An antibody Fv against WcvA, substitution by substitution

The surface of WcvA that this antibody covered ran from one helix, across a loop and the edge of a small sheet, to a second helix. It mixed acidic side chains with exposed hydrophobic ones. All structures and binding effects described here were computed, not measured, and may be mistaken.

The target, from Gammaproteobacteria and possibly one domain of the protein: MKYLVTGVAGFIGSQVVARLCALGHQVIGIDNLNDYYDVNLKLARLDEINPLTTFQFIEMEVLLHYLKSNNLIKLYT

The starting Fv: VH: EVQLVESGGVLVKPGGSLKLSCAASGFTSSAGFDSWVRQTPEKRLEWVATISYSSSYIYYTDDVKGRFTVSRDNARNNLFLQMSHLRSEDTGIYYCSRFDYRSSKFFWGRGTTLTVSS VL: DIQMTQSPTSLSVSVGETVTITCRISENLPFTLAWYQQKEGKSPQLLVYAFSFLADGVPSRFSGSGSGTQYSLKINSLQSEDFGNYYCQHYKGFSLTFGGGTKVEIK

Predicted starting complex, target first:
Amino acid sequence: MKYLVTGVAGFIGSQVVARLCALGHQVIGIDNLNDYYDVNLKLARLDEINPLTTFQFIEMEVLLHYLKSNNLIKLYT
Amino acid sequence: EVQLVESGGVLVKPGGSLKLSCAASGFTSSAGFDSWVRQTPEKRLEWVATISYSSSYIYYTDDVKGRFTVSRDNARNNLFLQMSHLRSEDTGIYYCSRFDYRSSKFFWGRGTTLTVSS
Amino acid sequence: DIQMTQSPTSLSVSVGETVTITCRISENLPFTLAWYQQKEGKSPQLLVYAFSFLADGVPSRFSGSGSGTQYSLKINSLQSEDFGNYYCQHYKGFSLTFGGGTKVEIK
């Protein structure tokens, strides 16, 4: 099953990604990497989830194109 | 504007050592993982090494393990490749590359040429 | 390990022709697939990322497409500045893989 997860560089989002990938699901993730927060923590979390074999981190424009081309994405935050 | 500039490539004898540097500029932050990629004289592109943003994850292609060490300095936006026990097969153009998490794409430097020859 | 096969190895074509280069990967990871152009004496230049997105400044005669394990770069109405080498590139986690390259040369 394919999932879309927002806020994947956040504390909760990164744990959701790790859990869904461990269950064998494909996960597409986005995060705005906001400079108002400690972006270094967000980037360290991306380091941890990026090697997960069914996870792909993408930007919003890629997401919008993907949604037009494909019909089955489940949103989580 | 985003730039990656490699330096340090020279002619080195087999068995020698060399350190390559890569200076990054124009990135909003050093937000990404950094790689060294080499191009052989036959024009093949070969991945050499990657270091994650936090330096907690470091990976090498098999034939350079134990000989090459990649490192990064996020405060200065520098990437390094320390090479030892160089072989003629290491000859090529060495590029640094950054996968920028924000844009989800790779940026490349201009390359620096390493020649390993007697 | 990701297996990656790029074809053809070379093309001999005239200005104005349409060119298609194909890259087959062993896994279905489309958002990690990119295409590069390399002209003589230059570094690789990004053409397409996330399999179908044109990089900034790339002419619209270039397009990327594909699904599953097969991806293509298409050059409509090839121009004289388009001759050179083309590479597909994929990454999984922190490992990068490149296609063997396609030389596009004047007929």

Binder residues are marked HC (heavy chain) or LC (light chain), and unmarked residues belong to the target. Numbering is sequential along each chain and follows no antibody scheme. Each step was made on the best design so far and compared with it.

When LC F53L was introduced in CDR-L2, the prediction was tighter binding. The phenylalanine had rested against Glu61, Val62 and His65 on the second helix, while leucine kept only the last two. Two hydrogen bonds elsewhere also disappeared, so the contacts did not explain the gain. This became the best design so far.

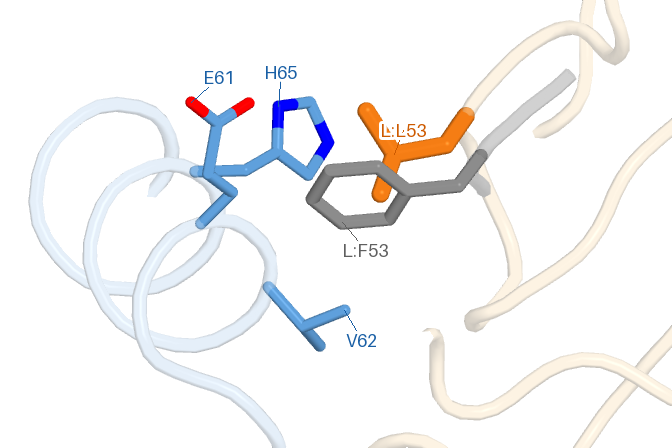
LC F53L beside Glu61, Val62 and His65, with the old side chain gray, the new one orange and the target's residues blue. In every panel, a dashed line is a polar contact in that particular model; only those that persist from model to model count as bonds in the text.

For HC R102K, in CDR-H3, the model expected binding to hold. Arginine had lain against Leu33 and hydrogen-bonded to its backbone, whereas the shorter lysine only grazed Asn32, Leu33 and Glu59. HC Tyr101 regained a hydrogen bond to Asp47, which may have compensated. Arginine stayed.

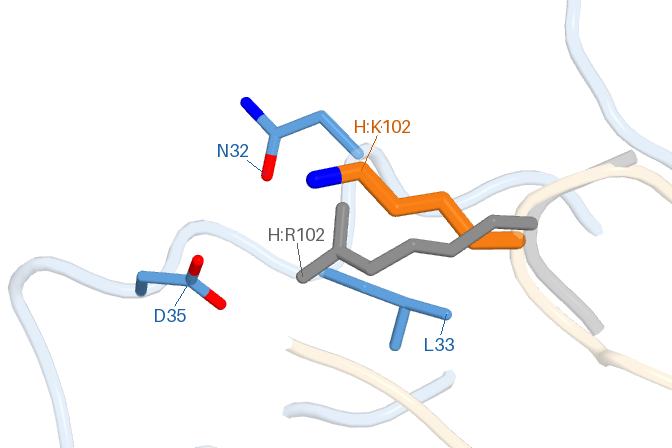
HC R102K near Asn32, Leu33 and Asp35.

Three changes were made together: LC F31A, T32V and S52R. The predicted outcome for binding was a decline, and the model could no longer place the binder reliably. LC Phe31, in CDR-L1, had covered Ile28, Ile58, Val62 and Tyr66; LC Thr32 had brushed Gln56; and LC Ser52 had hydrogen-bonded to His65. Removing a ring from that hydrophobic patch was a plausible cause, though it was not tested alone. All three were dropped.

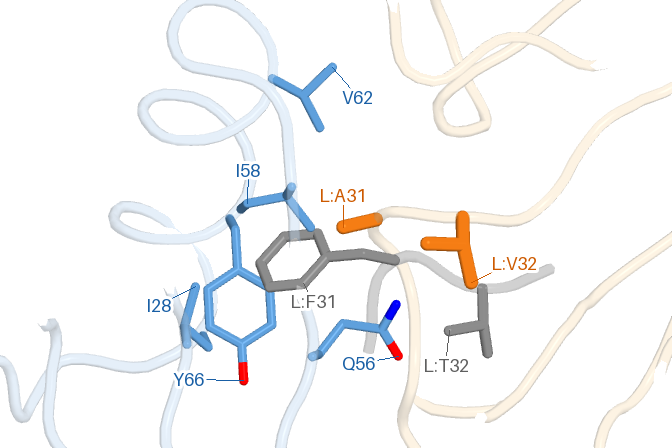
LC F31A and T32V with Ile28, Gln56, Ile58, Val62 and Tyr66.

With LC L53D, the model showed steady binding. Aspartate gave up leucine's contact with Val62 but hydrogen-bonded to His65, which lost its bond to LC Ser52. The position apparently tolerated a polar side chain as well as an aliphatic one. Leucine was retained.

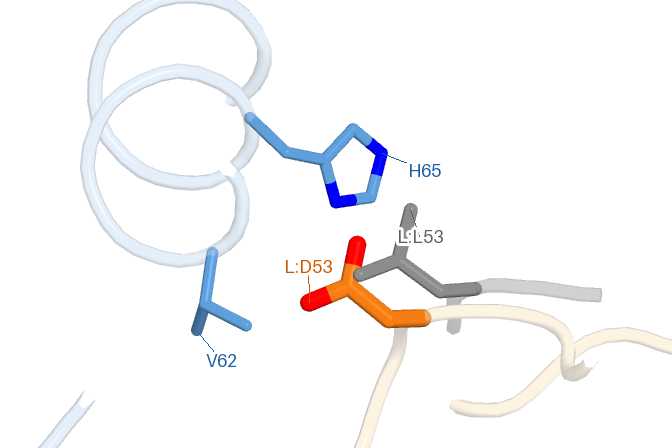
LC L53D next to Val62 and His65.

For HC S55N with LC T32L, binding was expected to stay level. In CDR-H2, asparagine remained as marginal to Asp47 as serine had been. The leucine made fuller contact with Gln56 than threonine had, though a hydrocarbon offers little to a polar amide. Neither was kept.

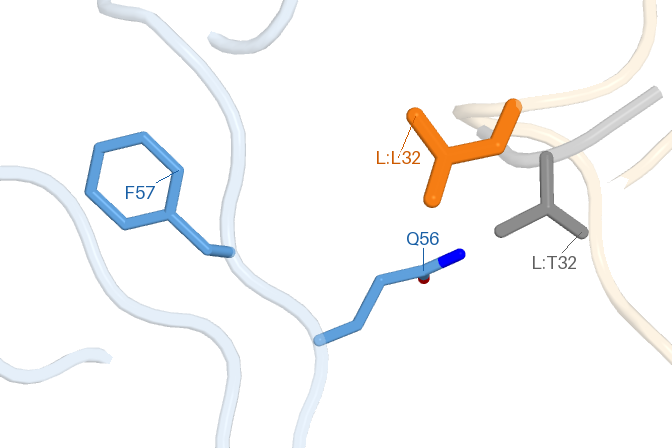
LC T32L with Gln56 and Phe57.

The next substitution was HC Y53F, in CDR-H2, and the computed outcome was essentially no change. Removing the hydroxyl cost a hydrogen bond to Asn40, but the ring still lay against Asn40 and Leu43, and the backbone still bonded to Asp47. The hydroxyl therefore seemed dispensable. The best design so far kept its tyrosine.

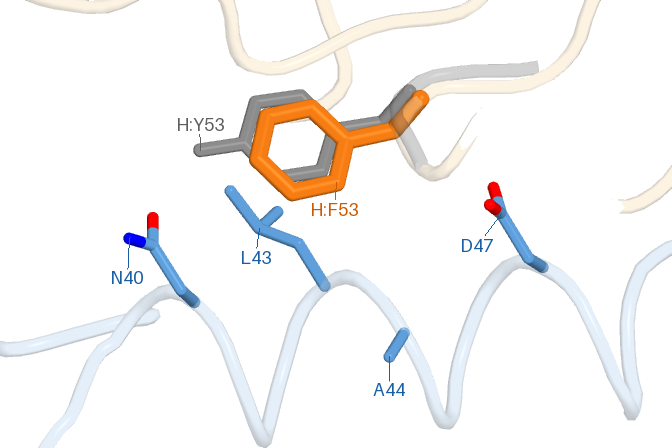
HC Y53F beside Asn40, Leu43, Ala44 and Asp47.

Introducing LC T32N left predicted binding steady. Like threonine, asparagine hardly reached Gln56, although the neighbouring LC Phe31 recovered a backbone hydrogen bond to it. The substitution was not carried forward.

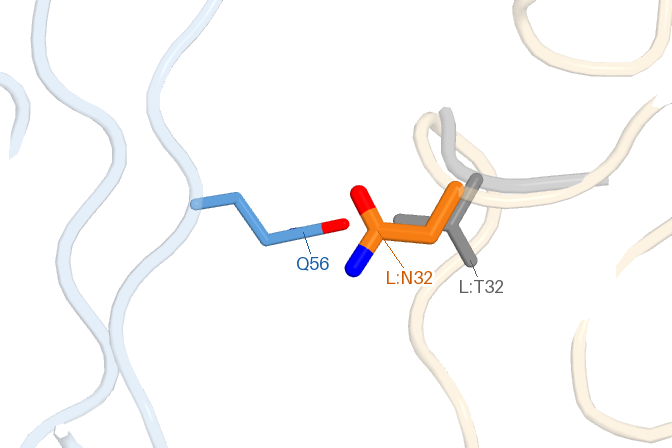
LC T32N near Gln56.

For HC F33V, in CDR-H1, the model expected binding to fall. The phenylalanine had only skimmed Asn50, yet with valine no dependable binding arrangement emerged. So small a contact could not account for this; perhaps the ring supported the surrounding antibody loops. Phenylalanine stayed.

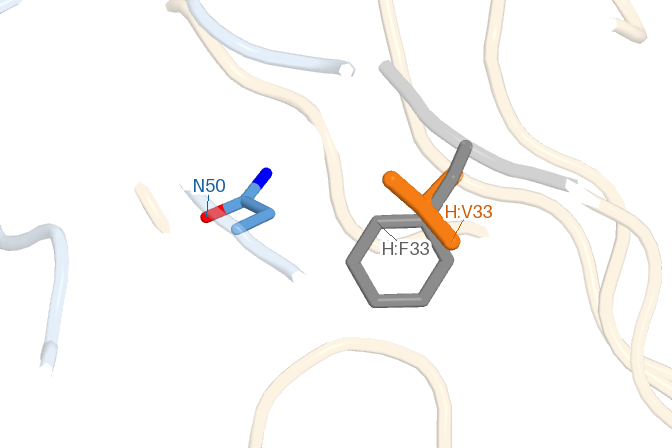
HC F33V near Asn50.

HC S104H and LC L29F were then made together, and the predicted outcome was an improvement. In CDR-H3, histidine traded serine's hydrogen bond to the Glu59 backbone for broader contact with Ile58, Glu59 and Val62. In CDR-L1, leucine had touched Gln56, but phenylalanine found no consistent partner. The contacts pointed toward the histidine, although neither substitution was isolated. Both entered the best design so far.

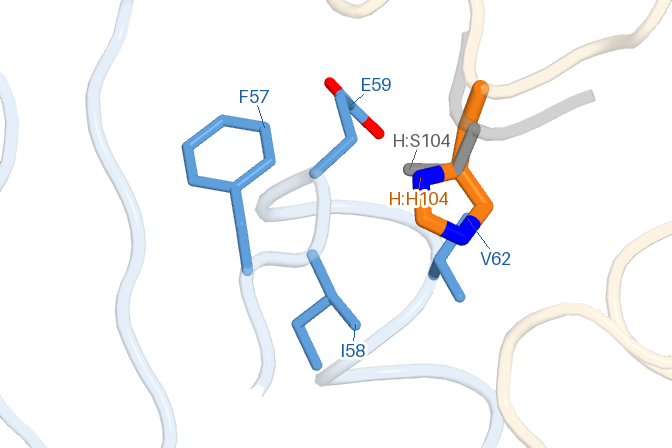
HC S104H with Phe57, Ile58, Glu59 and Val62.

With HC S52T, in CDR-H2, the prediction was looser binding. Serine had hydrogen-bonded to Asp47, while threonine touched it without bonding. Next door, HC Tyr53 lost its contacts with Leu43 and its hydrogen bonds to Asn40 and Asp47, suggesting that the added methyl group disturbed the loop's fit. Serine was retained.

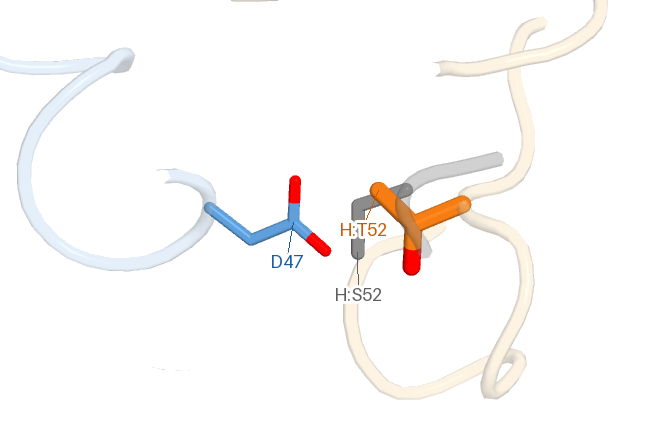
HC S52T beside Asp47.

For HC S52T paired with HC S54D, binding was expected to fall. The same losses appeared at HC positions 52 and 53. In addition, HC Ser54 had made two hydrogen bonds to Asp47, and aspartate replaced them with a nearby negative charge. Repulsion was likely, but threonine alone had already brought a decline, so the aspartate's share was unclear. Both were dropped.

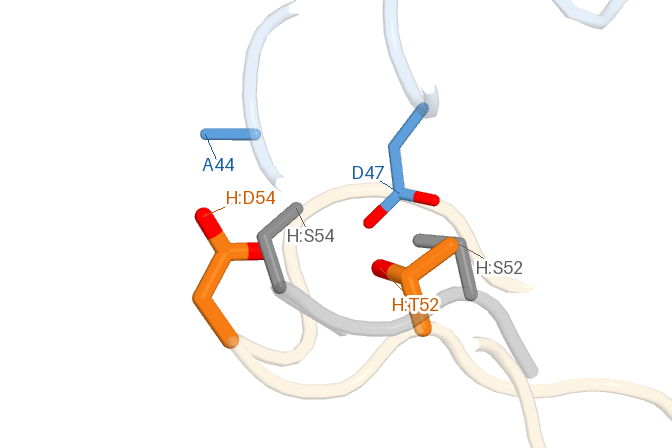
HC S54D and S52T with Ala44 and Asp47.

The next step combined HC Y53F, LC F51D and LC S95R. The computed outcome for binding was an improvement. HC Phe53 again kept the ring contacts and backbone bond without the hydroxyl. LC Asp51, in CDR-L2, gave up phenylalanine's contact with Tyr66, and LC position 95, in CDR-L3, had no steady partner before or after. Meanwhile LC Phe29 settled against Gln26, Ile28 and Thr54, so the benefit may have been indirect. HC Y53F alone had been neutral on an earlier design, and no single substitution could be credited. All three joined the best design so far.

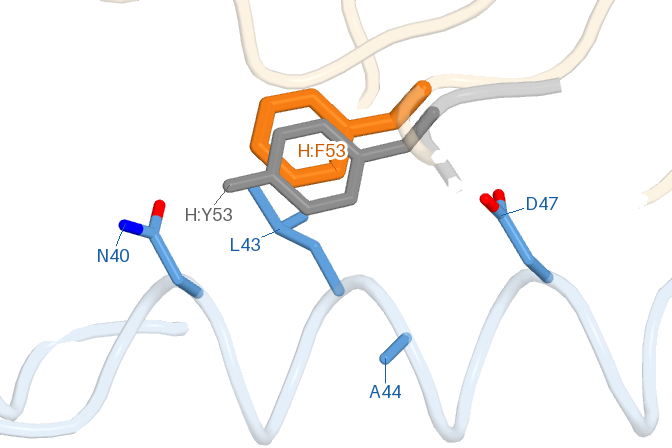
HC Y53F with Asn40, Leu43, Ala44 and Asp47.

When HC S52K, LC F29S and LC G93T were introduced, the model showed much looser binding. LC Phe29 had spread over Gln26 to Ile28 and Thr54 to Gln56, whereas serine just grazed Gln56. Lysine bonded to the backbone of Asp47 despite the acidic side chain on offer, and HC Phe53 came away from Asn40 and Leu43. In CDR-L3, threonine touched Thr53, where glycine had only skimmed Asn50 and Pro51. The lost ring and the displaced CDR-H2 could both have mattered. None was kept.

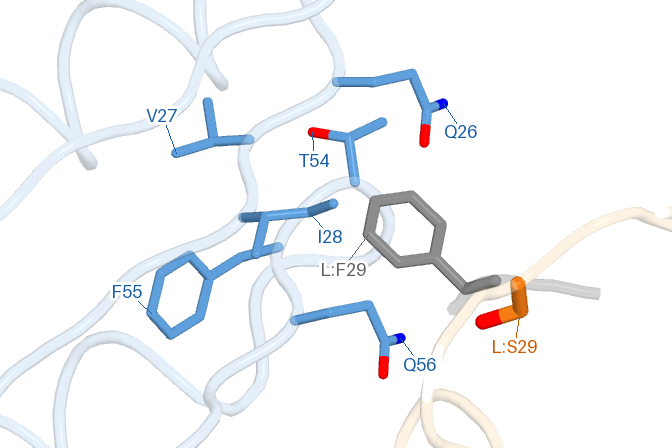
LC F29S with Gln26, Val27, Ile28, Thr54, Phe55 and Gln56.

For HC S52T, now beside HC Phe53, the model expected binding to hold. Threonine again failed to hydrogen-bond to Asp47 and again loosened its neighbour's contacts. LC Gly93 regained a backbone bond to Asn50, possibly offsetting this. The cost of threonine seemed to depend on the rest of the design, and serine stayed.

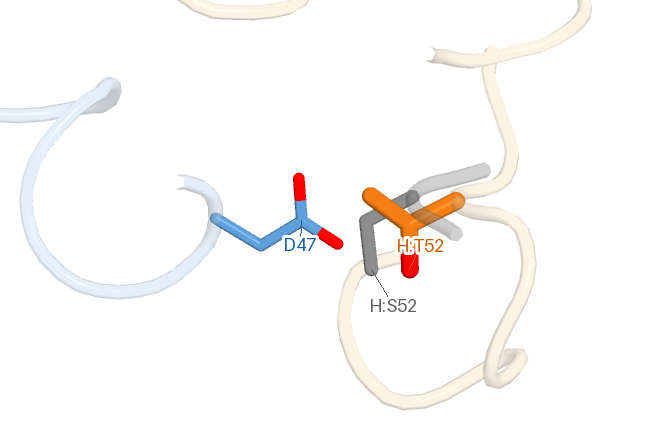
HC S52T next to Asp47.

LC G93L was then made on its own, and the predicted outcome was a decline. Leucine added contact with Pro51 and Thr53, and new polar links appeared, including a salt bridge from HC Arg102 to Asp35. However, LC Phe29 left Ile28, LC Phe31 lost its bond to Gln56, and HC Ala31 left Leu43. A side chain here probably shifted the binder off better contacts. Glycine was retained.

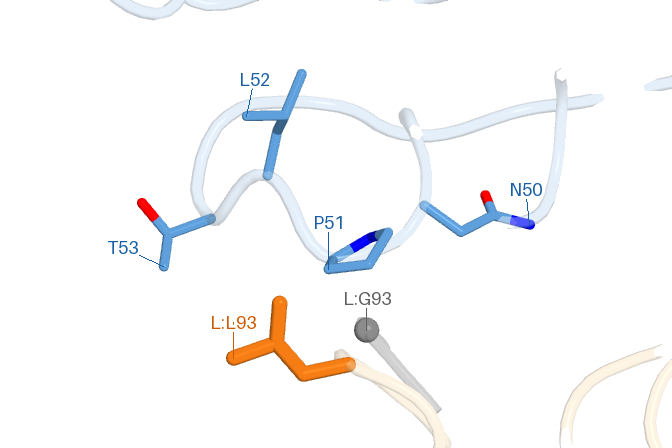
LC G93L with Asn50, Pro51, Leu52 and Thr53.

With HC Y57H, LC K92V and LC G93L together, predicted binding was far looser. LC Lys92, in CDR-L3, had hydrogen-bonded to the backbone of Leu52, Thr53 and Phe55, which a valine side chain cannot do. In CDR-H2, histidine kept tyrosine's contact with Pro51 and bonded to the Asp47 backbone, but no longer lay against Asp47 and Glu48. The leucine behaved much as before. The drop exceeded that of LC G93L alone, implicating one or both of the other substitutions. All were dropped.

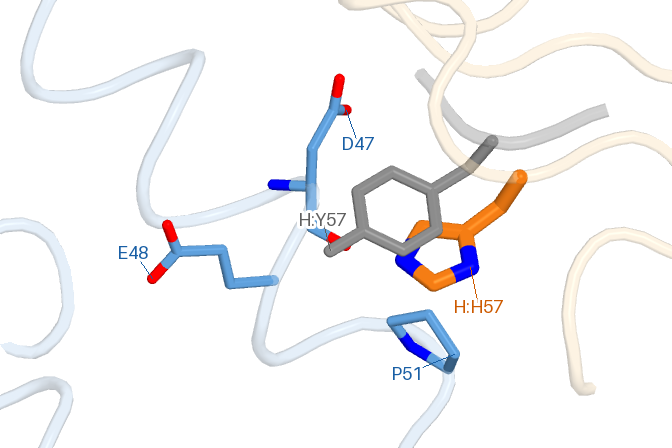
HC Y57H beside Asp47, Glu48 and Pro51.

For HC R102K with LC L33V, binding was expected to stay about the same. Lysine exchanged arginine's hold on Leu33 for hydrogen bonds to Asn34 and the Asn32 backbone, plus contact with Glu59. LC position 33, in CDR-L1, made no steady target contact with either side chain. Both basic residues seemed acceptable beside this polar loop, and neither substitution was adopted.

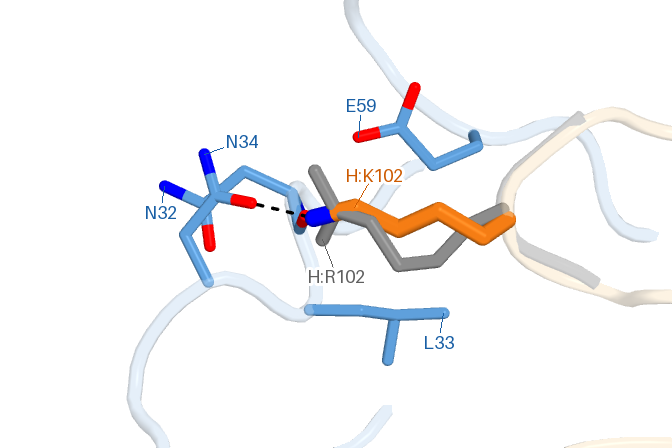
HC R102K with Asn32, Leu33, Asn34 and Glu59.

The reversion LC L53F was made, and the computed outcome was a decline. Leucine had by now settled against His65 and Tyr66; phenylalanine sat against Val62 and His65 instead, and LC Ser52 lost a hydrogen bond to Asn70. As in the first step, the ring appeared to suit this helix less well. Leucine stayed.

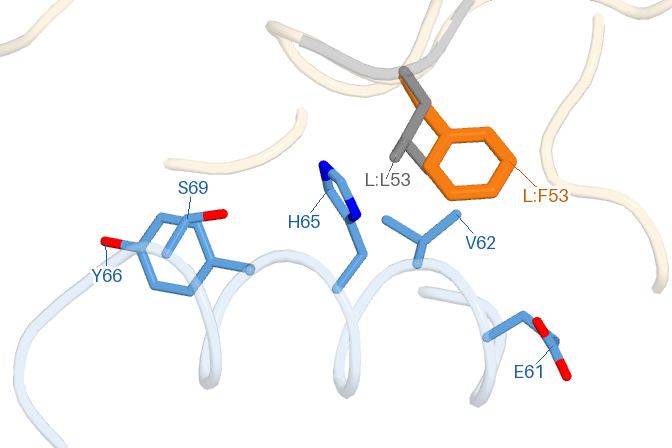
LC L53F with Glu61, Val62, His65, Tyr66 and Ser69.

The best design overall carried HC Y53F and S104H with LC L29F, F51D, F53L and S95R. It was predicted to bind far better than the start, with moderate confidence in the modelled interface.

Its sequence: VH: EVQLVESGGVLVKPGGSLKLSCAASGFTSSAGFDSWVRQTPEKRLEWVATISFSSSYIYYTDDVKGRFTVSRDNARNNLFLQMSHLRSEDTGIYYCSRFDYRSHKFFWGRGTTLTVSS VL: DIQMTQSPTSLSVSVGETVTITCRISENFPFTLAWYQQKEGKSPQLLVYADSLLADGVPSRFSGSGSGTQYSLKINSLQSEDFGNYYCQHYKGFRLTFGGGTKVEIK

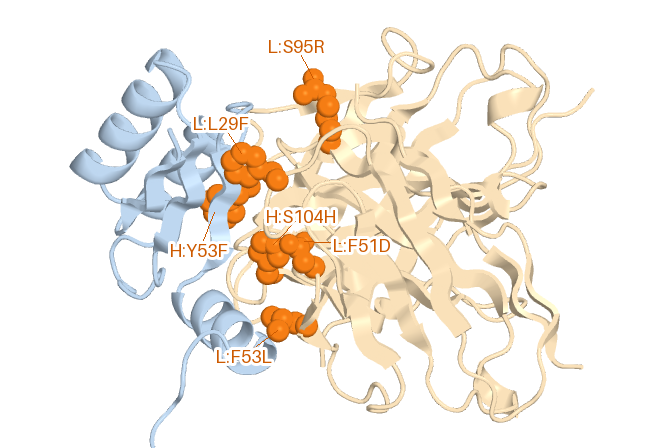
The whole final complex, with the target pale blue, the binder pale orange and the side chains that differ from the start as orange spheres.

On the first helix, the predictions favored small hydrogen-bond donors around Asp47, namely HC Ser52 and Ser54, with rings nearby at HC positions 53, 57 and 101. HC position 53 accepted phenylalanine or tyrosine, and HC position 102 arginine or lysine. Across the sheet and second helix, the favored design used LC Phe29, LC Phe31 and HC His104 to cover the surface around Ile28, Ile58 and Val62, though their roles were inferred only from combined substitutions. LC Lys92 bonded to exposed target backbone, LC Phe94 lay against Asn50 and Pro51, and LC position 53 did better with leucine than phenylalanine, with aspartate about equal to leucine.

The predictions argued against bulk at LC position 93 and against shrinking HC Phe33, despite its slight contact. Enlarging HC Ser52 never helped. Less certainly, they also discouraged an acid beside Asp47, small residues in place of the CDR-L1 rings, and the loss of LC Lys92.